# Designing a nanobody against an XdhC-CoxI domain protein

The target is an XdhC-CoxI domain-containing protein from Clostridia.

Target sequence: MTAEIIQTILDALRNRRKVALVTLCSTDGSTPRKAGAKMLVFPEGNIMGTIGGGSLEYQAIQKALTVLDTGQAVYCTCNLDDLGMVCGGRGTVYIECFGGEI

Starting nanobody, numbered sequentially along its chain: QVQLQESGGGLVQAGSSLRLACAATGSNFSDYDMGWYRQAPGKQRGMVAIITTGGELEYADSVKGRFTISRDNAKNTVYLQMNSLKPEDTATYYCHAMLLRLEGGIVYGHSYWGQGTQVTVSS

Co-folded model of the target and the binder:
């Protein structure tokens, strides 16, 4: 998993293409993924990897698309609206852009 | 592959309702997570609503209780019912499709966008 993500970032840098890396930093509550999970988001909204699915992941994808437009990394708390979990919670994600011109 | 075409936008007064439709052409519509995104001038594109292949729903906080996403797989169409419209809902609304695949232990998502339909809400 991590090696494929790293290689994809390197390929994006070589080809002057932007990619956003989403890292799940922490959670307060039940999640299907542990902290440290990673996902790439591409400018057209394609993804590689997962941070656990559900509301957190879709909110993170939306914020990653914004980061791809601005080039500005964000550290944000996203609400976990549990579609398969028994309690609500929060996930903190860090989103950074690679590639392009800064 | 899927191609998406939105319709139903227009100019309405605050408090009004509109229904957007997104017609999909291509194969395997029922395999796509579908959604609506919007972008106002000078703003970033934002998620409005998502409906998964399994029928699970997600809404942006700003539209919860006012907007309803639905899909009709027989007609290859996703809808957004927009009630109690506000001037801040003014934006171009984009239909979105995501195809998720698990290959070699890695999740891949393929994203497709429509051309957008304008919604303008006057006070």
């Amino acid at each position: 998993m991590t090696a494929e993500i790293i290689q994809t970032i390197l390929d994006a840098l070589r080809n002057r293409r932007k990619v956003a890396l989403v890292t799940l930093c922490s959670t307060d509550g039940s999640t299907p993924r542990k902290a440290g999970a990673k996902m790439l988001v591409f400018p057209e909204g394609n993804i590689m990897g997962t941070i656990g699915g559900g509301s957190l992941e879709y909110q993170a994808i939306q914020k990653a698309l914004t980061v791809l437009d601005t080039g500005q990394a964000v550290y944000c708390t996203c609400n976990l609206d549990d579609l398969g979990m028994v309690c609500g919670g929060r996930g903190t994600v860090y989103i950074e852009c690679f590639g392009g011109e800064i | 592959q899927v191609q998406l075409q939105e319709s139903g936008g227009g100019l309405v007064q605050a408090g009004s309702s509109l229904r957007l439709a997104c017609a999909a052409t291509g194969s395997n519509f029922s395999d796509y997570d579908m959604g609506w995104y919007r972008q106002a001038p000078g703003k970033q594109r934002g998620m409005v609503a998502i409906i998964t292949t399994g029928g699970e729903l997600e809404y942006a906080d700003s539209v919860k209780g006012r907007f309803t996403i639905s899909r009709d797989n027989a007609k290859n169409t996703v809808y957004l019912q927009m009630n109690s419209l506000k001037p801040e809902d003014t934006a171009t609304y984009y239909c979105h499709a995501m195809l998720l695949r698990l290959e070699g232990g890695i999740v891949y998502g393929h994203s497709y966008w429509g051309q957008g339909t304008q919604v303008t809400v006057s006070s």

Every structure here is predicted, and every binding outcome is inferred from those predictions rather than measured.

Design 1. Predicted binding after His110Ser, in the binder's CDR3 loop, is much weaker. The histidine only grazes target Asn46, yet with serine the binder cannot be placed reliably on the target. So light a contact does not explain so large a loss. The starting design remains the incumbent.

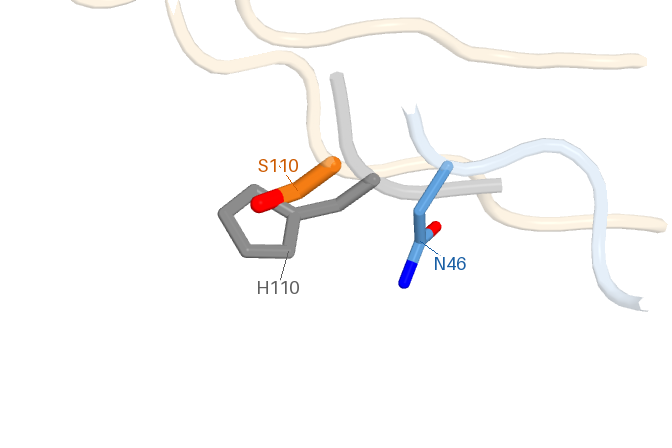
His110Ser beside target Asn46, with the old side chain gray, the new one orange and the target blue. Each close-up shows one of several predicted models, with close polar atoms joined by dashes; some don't hold up in repeat predictions, and the text doesn't count them.

Design 2. With Ser111Gln in CDR3, the binder is predicted to fall far short of the incumbent. The serine rests against target Gly45 and Asn46, and its backbone hydrogen-bonds to Asn46. Glutamine yields no trustworthy model of the complex, perhaps because a longer side chain does not fit so close to the target's strand. Serine stays.

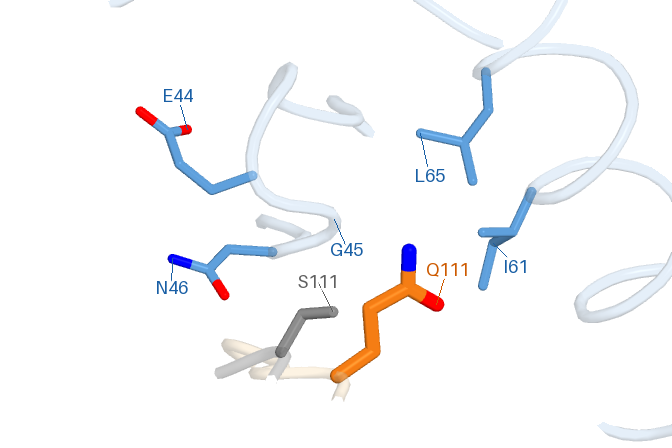
Ser111Gln with target Glu44, Gly45, Asn46, Ile61 and Leu65.

Design 3. Taken on its own, His110Lys appears to favor binding in the predictions. Lysine brushes target Asn46 just as histidine does, so the contacts do not account for the gain. Given the result with serine, length or positive charge may matter at this CDR3 position. This design becomes the incumbent.

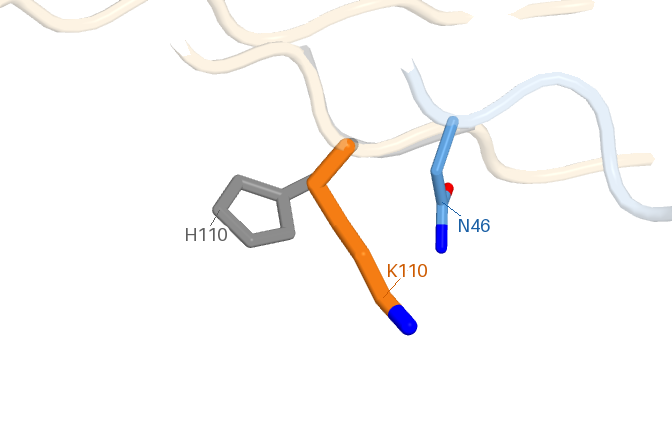
His110Lys beside target Asn46.

Design 4. Computed affinity following Leu100Asp, in CDR3, turns out far lower. Leucine offers a nonpolar surface to target Ile47, whereas aspartate leaves the binder without a convincing bound position. A short, negatively charged side chain is probably ill suited to this patch, and the mutation is dropped.

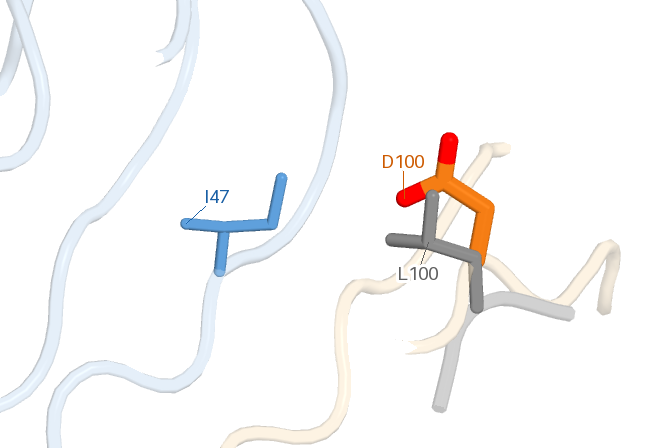
Leu100Asp beside target Ile47.

Design 5. The mutation is Val107Gly, in CDR3, and the binder's modelled hold on the target becomes much looser. Valine makes a backbone-to-backbone hydrogen bond with target Gly49 and leans on Thr50. Glycine could in principle keep that bond, but no dependable complex emerges. Lost packing and a floppier loop are plausible causes, and valine is retained.

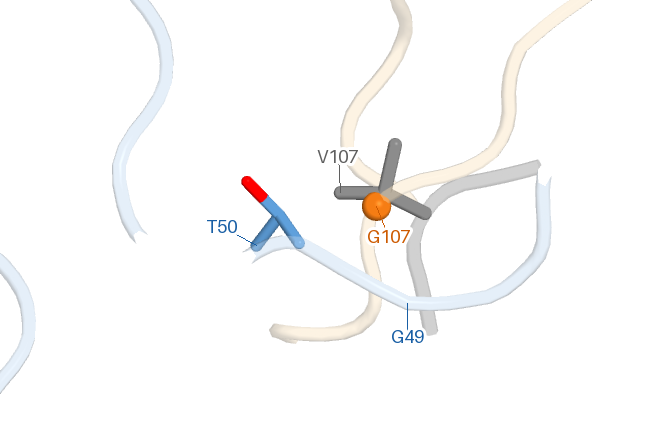
Val107Gly with target Gly49 and Thr50.

Design 6. Binding after Ser111Lys is predicted to be much weaker. In the incumbent, the serine sits against target Gly45 and hydrogen-bonds to its backbone, while its own backbone bonds to Asn46. With lysine, the binder's placement is uncertain. Like glutamine, lysine is long and lacks the hydroxyl, either of which could be the trouble. The mutation is discarded.

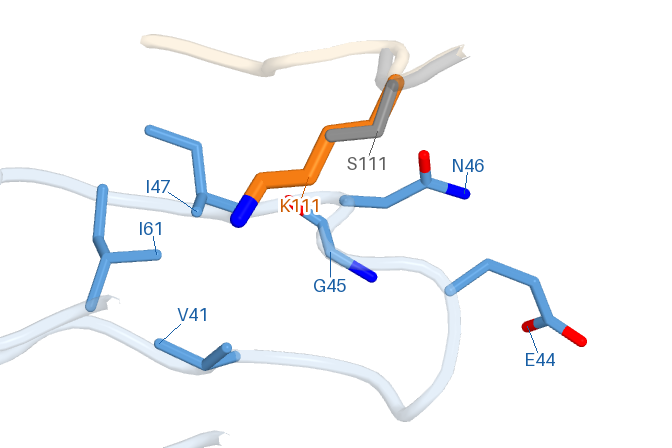
Ser111Lys laid onto the earlier design's pose, with nearby target residues including Gly45, Asn46 and Ile47.

Design 7. Carrying Gly109Tyr, the binder is expected to underperform the incumbent by a wide margin. This CDR3 glycine hydrogen-bonds, backbone to backbone, with Ile47 in a target strand. Such pairing brings the chains close and may leave no room for an aromatic ring. The tyrosine variant finds no reliable docking, so glycine stays.

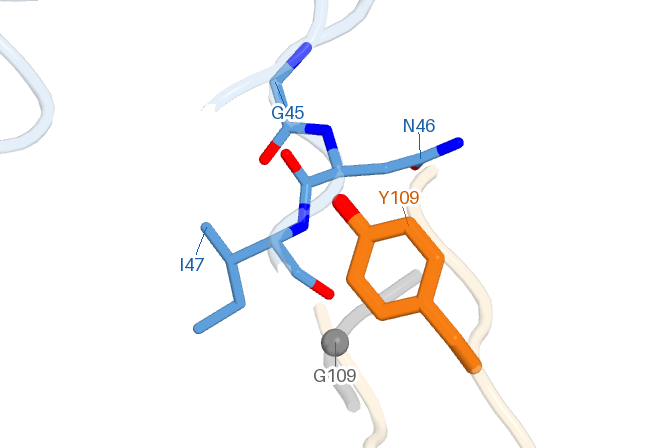
Gly109Tyr overlaid on the earlier design's pose, with target Gly45, Asn46 and Ile47.

Design 8. By itself, Met98Tyr in CDR3 appears to strongly disfavor predicted binding. Methionine lightly contacts target Gly45, Ile47 and Tyr58, while the tyrosine complex is too uncertain to read contacts from. A flexible methionine may adapt to a space that a rigid ring cannot. The incumbent stands.

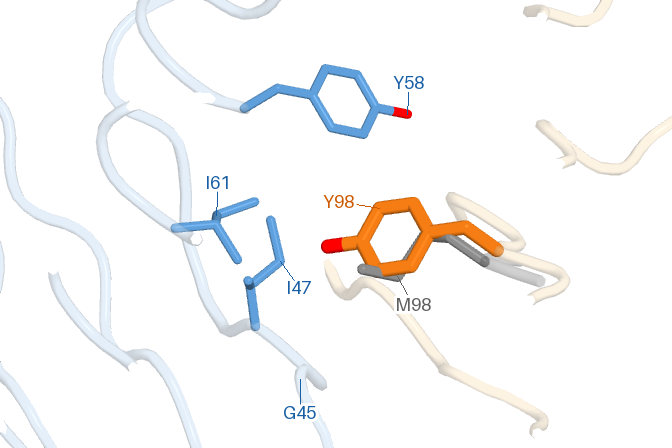
Met98Tyr among target Gly45, Ile47, Tyr58 and Ile61.

Design 9. Predicted affinity following Ser111Ile turns out far lower. Isoleucine cannot reproduce serine's side-chain hydrogen bond to target Gly45, and no credible bound arrangement results. Polar, charged and nonpolar replacements have now all fared badly, which suggests a need for serine's small size, its hydroxyl or both. Serine is kept.

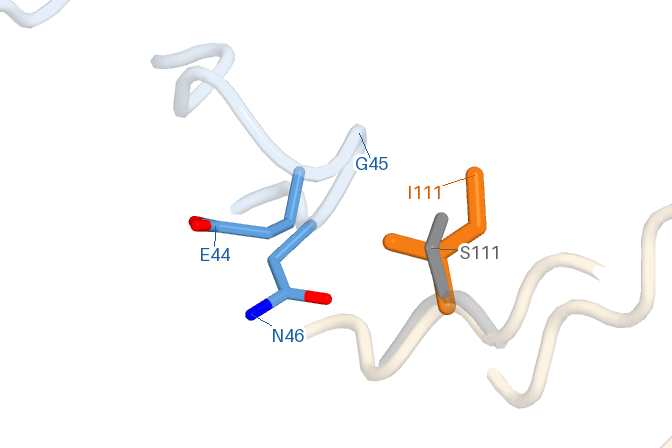
Ser111Ile laid onto the earlier design's pose, with target Glu44, Gly45 and Asn46.

Design 10. The mutation is Gly109Ser, and the computed grip on the target is much looser. Where glycine pairs with the backbone of target Ile47, serine gives no well-defined complex. Since even a small side chain is costly, the site may be very tight or may need backbone angles that glycine adopts most easily. Glycine remains.

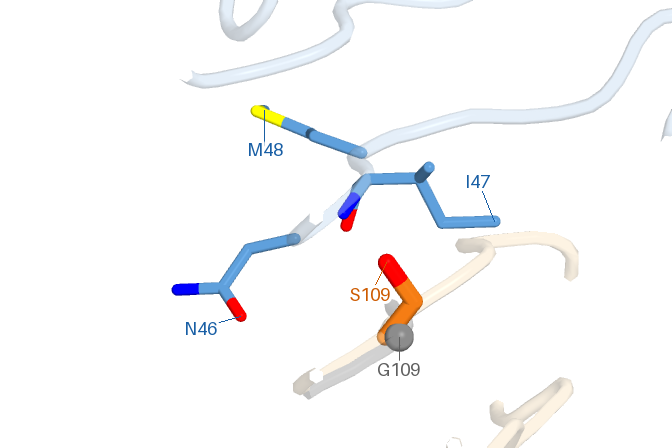
Gly109Ser overlaid on the earlier design's pose, with target Asn46, Ile47 and Met48.

Design 11. Modelled binding after Glu58Ile, in the binder's CDR2, is much stronger. Glutamate touches and hydrogen-bonds to target Ser55. Isoleucine gives up that bond and lies against target Gly54, Ser55 and Tyr58, where a loop meets a helix. The hydrogen bond probably fails to repay the cost of drawing a charged group out of water, a cost isoleucine avoids. The mutation joins Lys110 in the new incumbent.

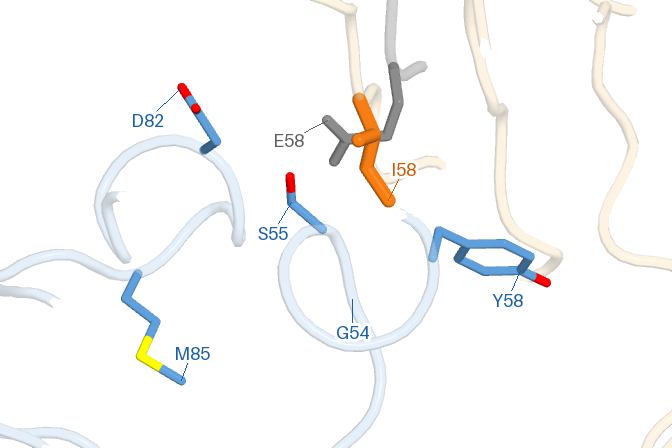
Glu58Ile with target Gly54, Ser55, Tyr58, Asp82 and Met85.

Design 12. With Leu100Arg, the binder is predicted to outperform the incumbent. Leucine by now makes only glancing contact with target Ile47. Arginine reaches the target helix, forming a salt bridge with Glu57 and both hydrogen-bonding to and resting on Tyr58. Complementary charge is a likely reason, and repulsion from Glu57 would also fit the earlier loss with aspartate. Arginine is carried forward.

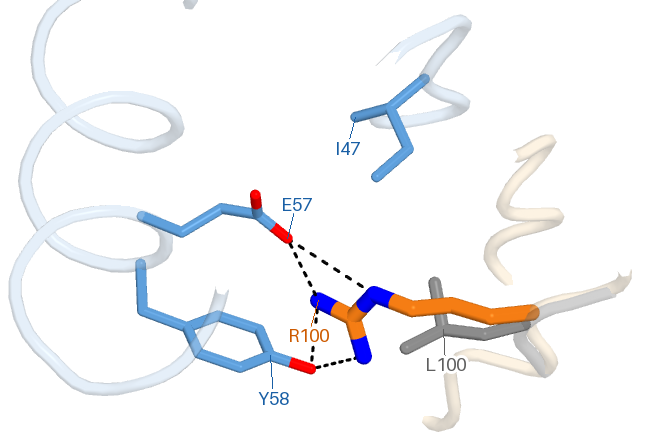
Leu100Arg with target Ile47, Glu57 and Tyr58.

Design 13. Taken alone, Ile50Lys in CDR2 appears neutral for predicted binding. Both residues lie against target Tyr58, lysine presumably using its hydrocarbon stem. Elsewhere, binder Gln44 gains a hydrogen bond to target Asp69, while binder Ile58 loses contact with target Gly54. These shifts may cancel or simply matter little, and the incumbent keeps Ile50.

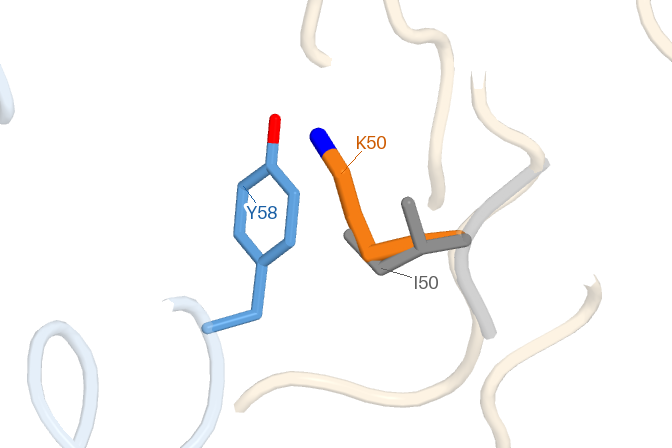
Ile50Lys beside target Tyr58.

Design 14. Computed affinity following Ile58Trp turns out essentially unchanged. Isoleucine covers target Gly54 and Ser55, but tryptophan only Ser55. In the binder's framework, Tyr37 now meets target Gln62, and Met47 trades its backbone hydrogen bond to Gln62 for packing against target Tyr58 and Gln59. The rearrangement brings no evident net benefit, so isoleucine stays.

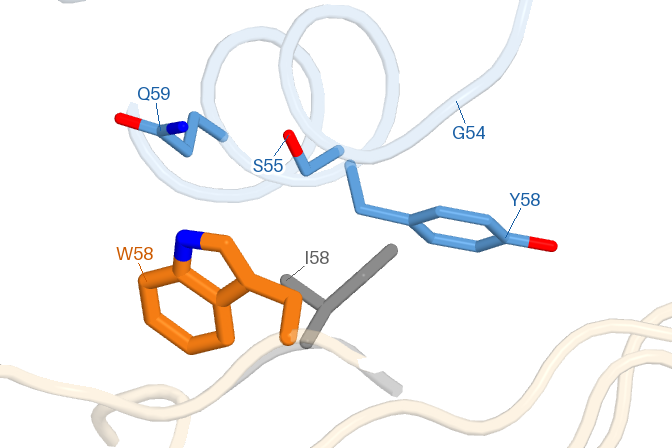
Ile58Trp with target Gly54, Ser55, Tyr58 and Gln59.

Design 15. The mutation is Ile58Val, and the predicted hold is neither appreciably tighter nor looser. The shorter valine keeps the contact with target Ser55 and loses the one with Gly54. Three hydrophobic residues of different sizes now perform alike, suggesting that replacing glutamate with something nonpolar matters more than exact shape. The incumbent is unchanged.

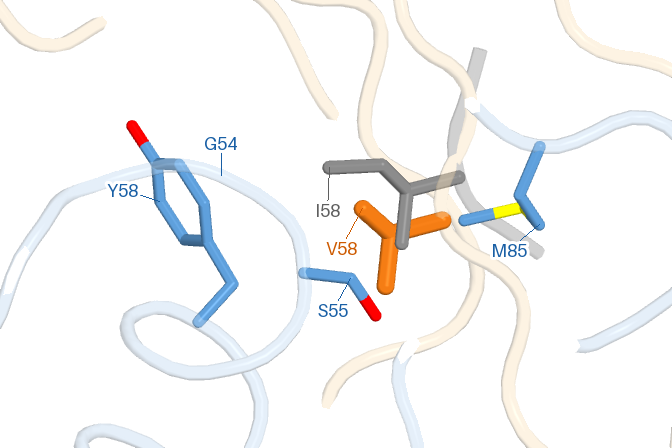
Ile58Val with target Gly54, Ser55, Tyr58 and Met85.

Design 16. Expected binding after Val107Ile is about the same. Isoleucine preserves both the backbone hydrogen bond with target Gly49 and the packing against Thr50. Unlike glycine, both residues branch near the backbone and favor an extended chain, which may be all this position needs. Valine is retained.

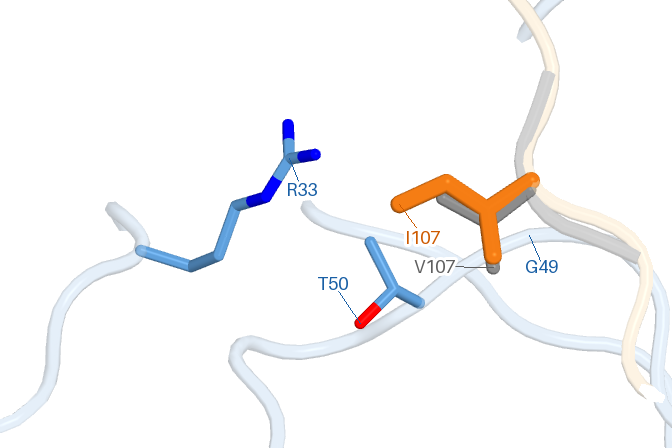
Val107Ile with target Arg33, Gly49 and Thr50.

Design 17. With Arg100Lys, the binder is predicted to perform much like the incumbent. Lysine keeps the salt bridge to target Glu57 but loses arginine's hydrogen bond and packing with Tyr58, while binder Gln44 gains a contact with target Asp69. The shared positive charge therefore seems to be the main contribution. Arginine stays.

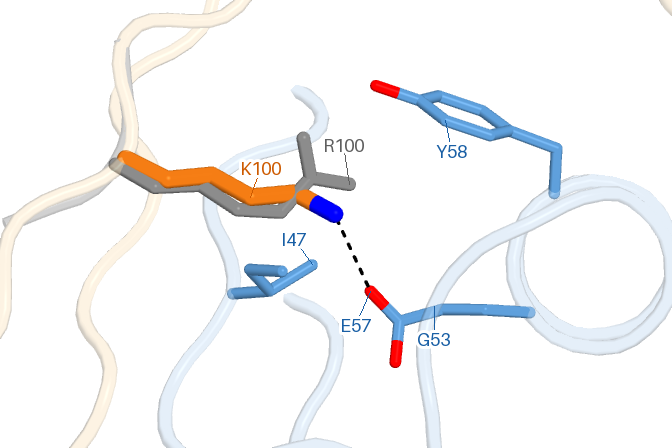
Arg100Lys with target Ile47, Gly53, Glu57 and Tyr58.

The best overall is design 12, which combines Glu58Ile, Leu100Arg and His110Lys. It is predicted to bind far better than the starting nanobody, and its interface is modelled with confidence.

Final sequence: QVQLQESGGGLVQAGSSLRLACAATGSNFSDYDMGWYRQAPGKQRGMVAIITTGGELIYADSVKGRFTISRDNAKNTVYLQMNSLKPEDTATYYCHAMLRRLEGGIVYGKSYWGQGTQVTVSS

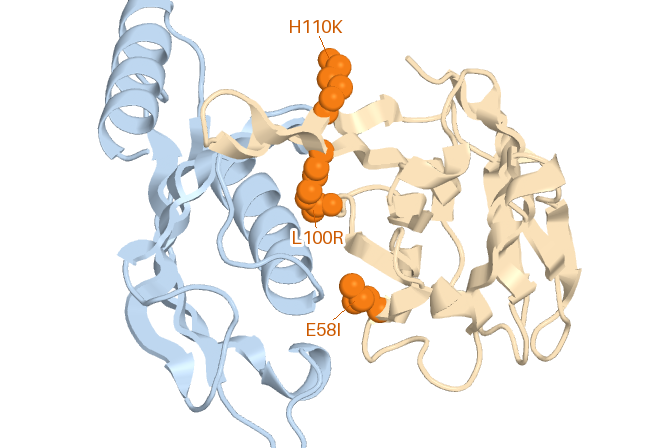
The whole final complex, with the target pale blue, the binder pale orange and the side chains that differ from the start as orange spheres.

The predictions favor a binder whose CDR3 runs closely along target residues 45 to 50. Binder Val107 and Gly109 pair with the backbones of target Gly49 and Ile47, and binder Ser111 bonds to target Gly45 and Asn46. This stretch does best with valine or isoleucine at 107, glycine at 109 and serine at 111. Lysine is preferred at 110, for reasons the contacts do not reveal.

Around the target helix, the predictions favor a positive side chain at binder position 100, facing target Glu57, and a hydrophobic one at binder position 58, against target Ser55. Binder position 50 accepts isoleucine or lysine against target Tyr58. Other contacts are present but untested by mutation: binder Asp33 with target Tyr58, binder Ile106 and Tyr108 with target Met48, and framework Gln44, Met47 and Trp113 with target Thr66, Gln62 and Glu44, respectively.

On the binder, the predictions argue against acidic residues at 58 or 100, tyrosine in place of Met98, glycine at 107, serine at 110, and added bulk at 109 or 111.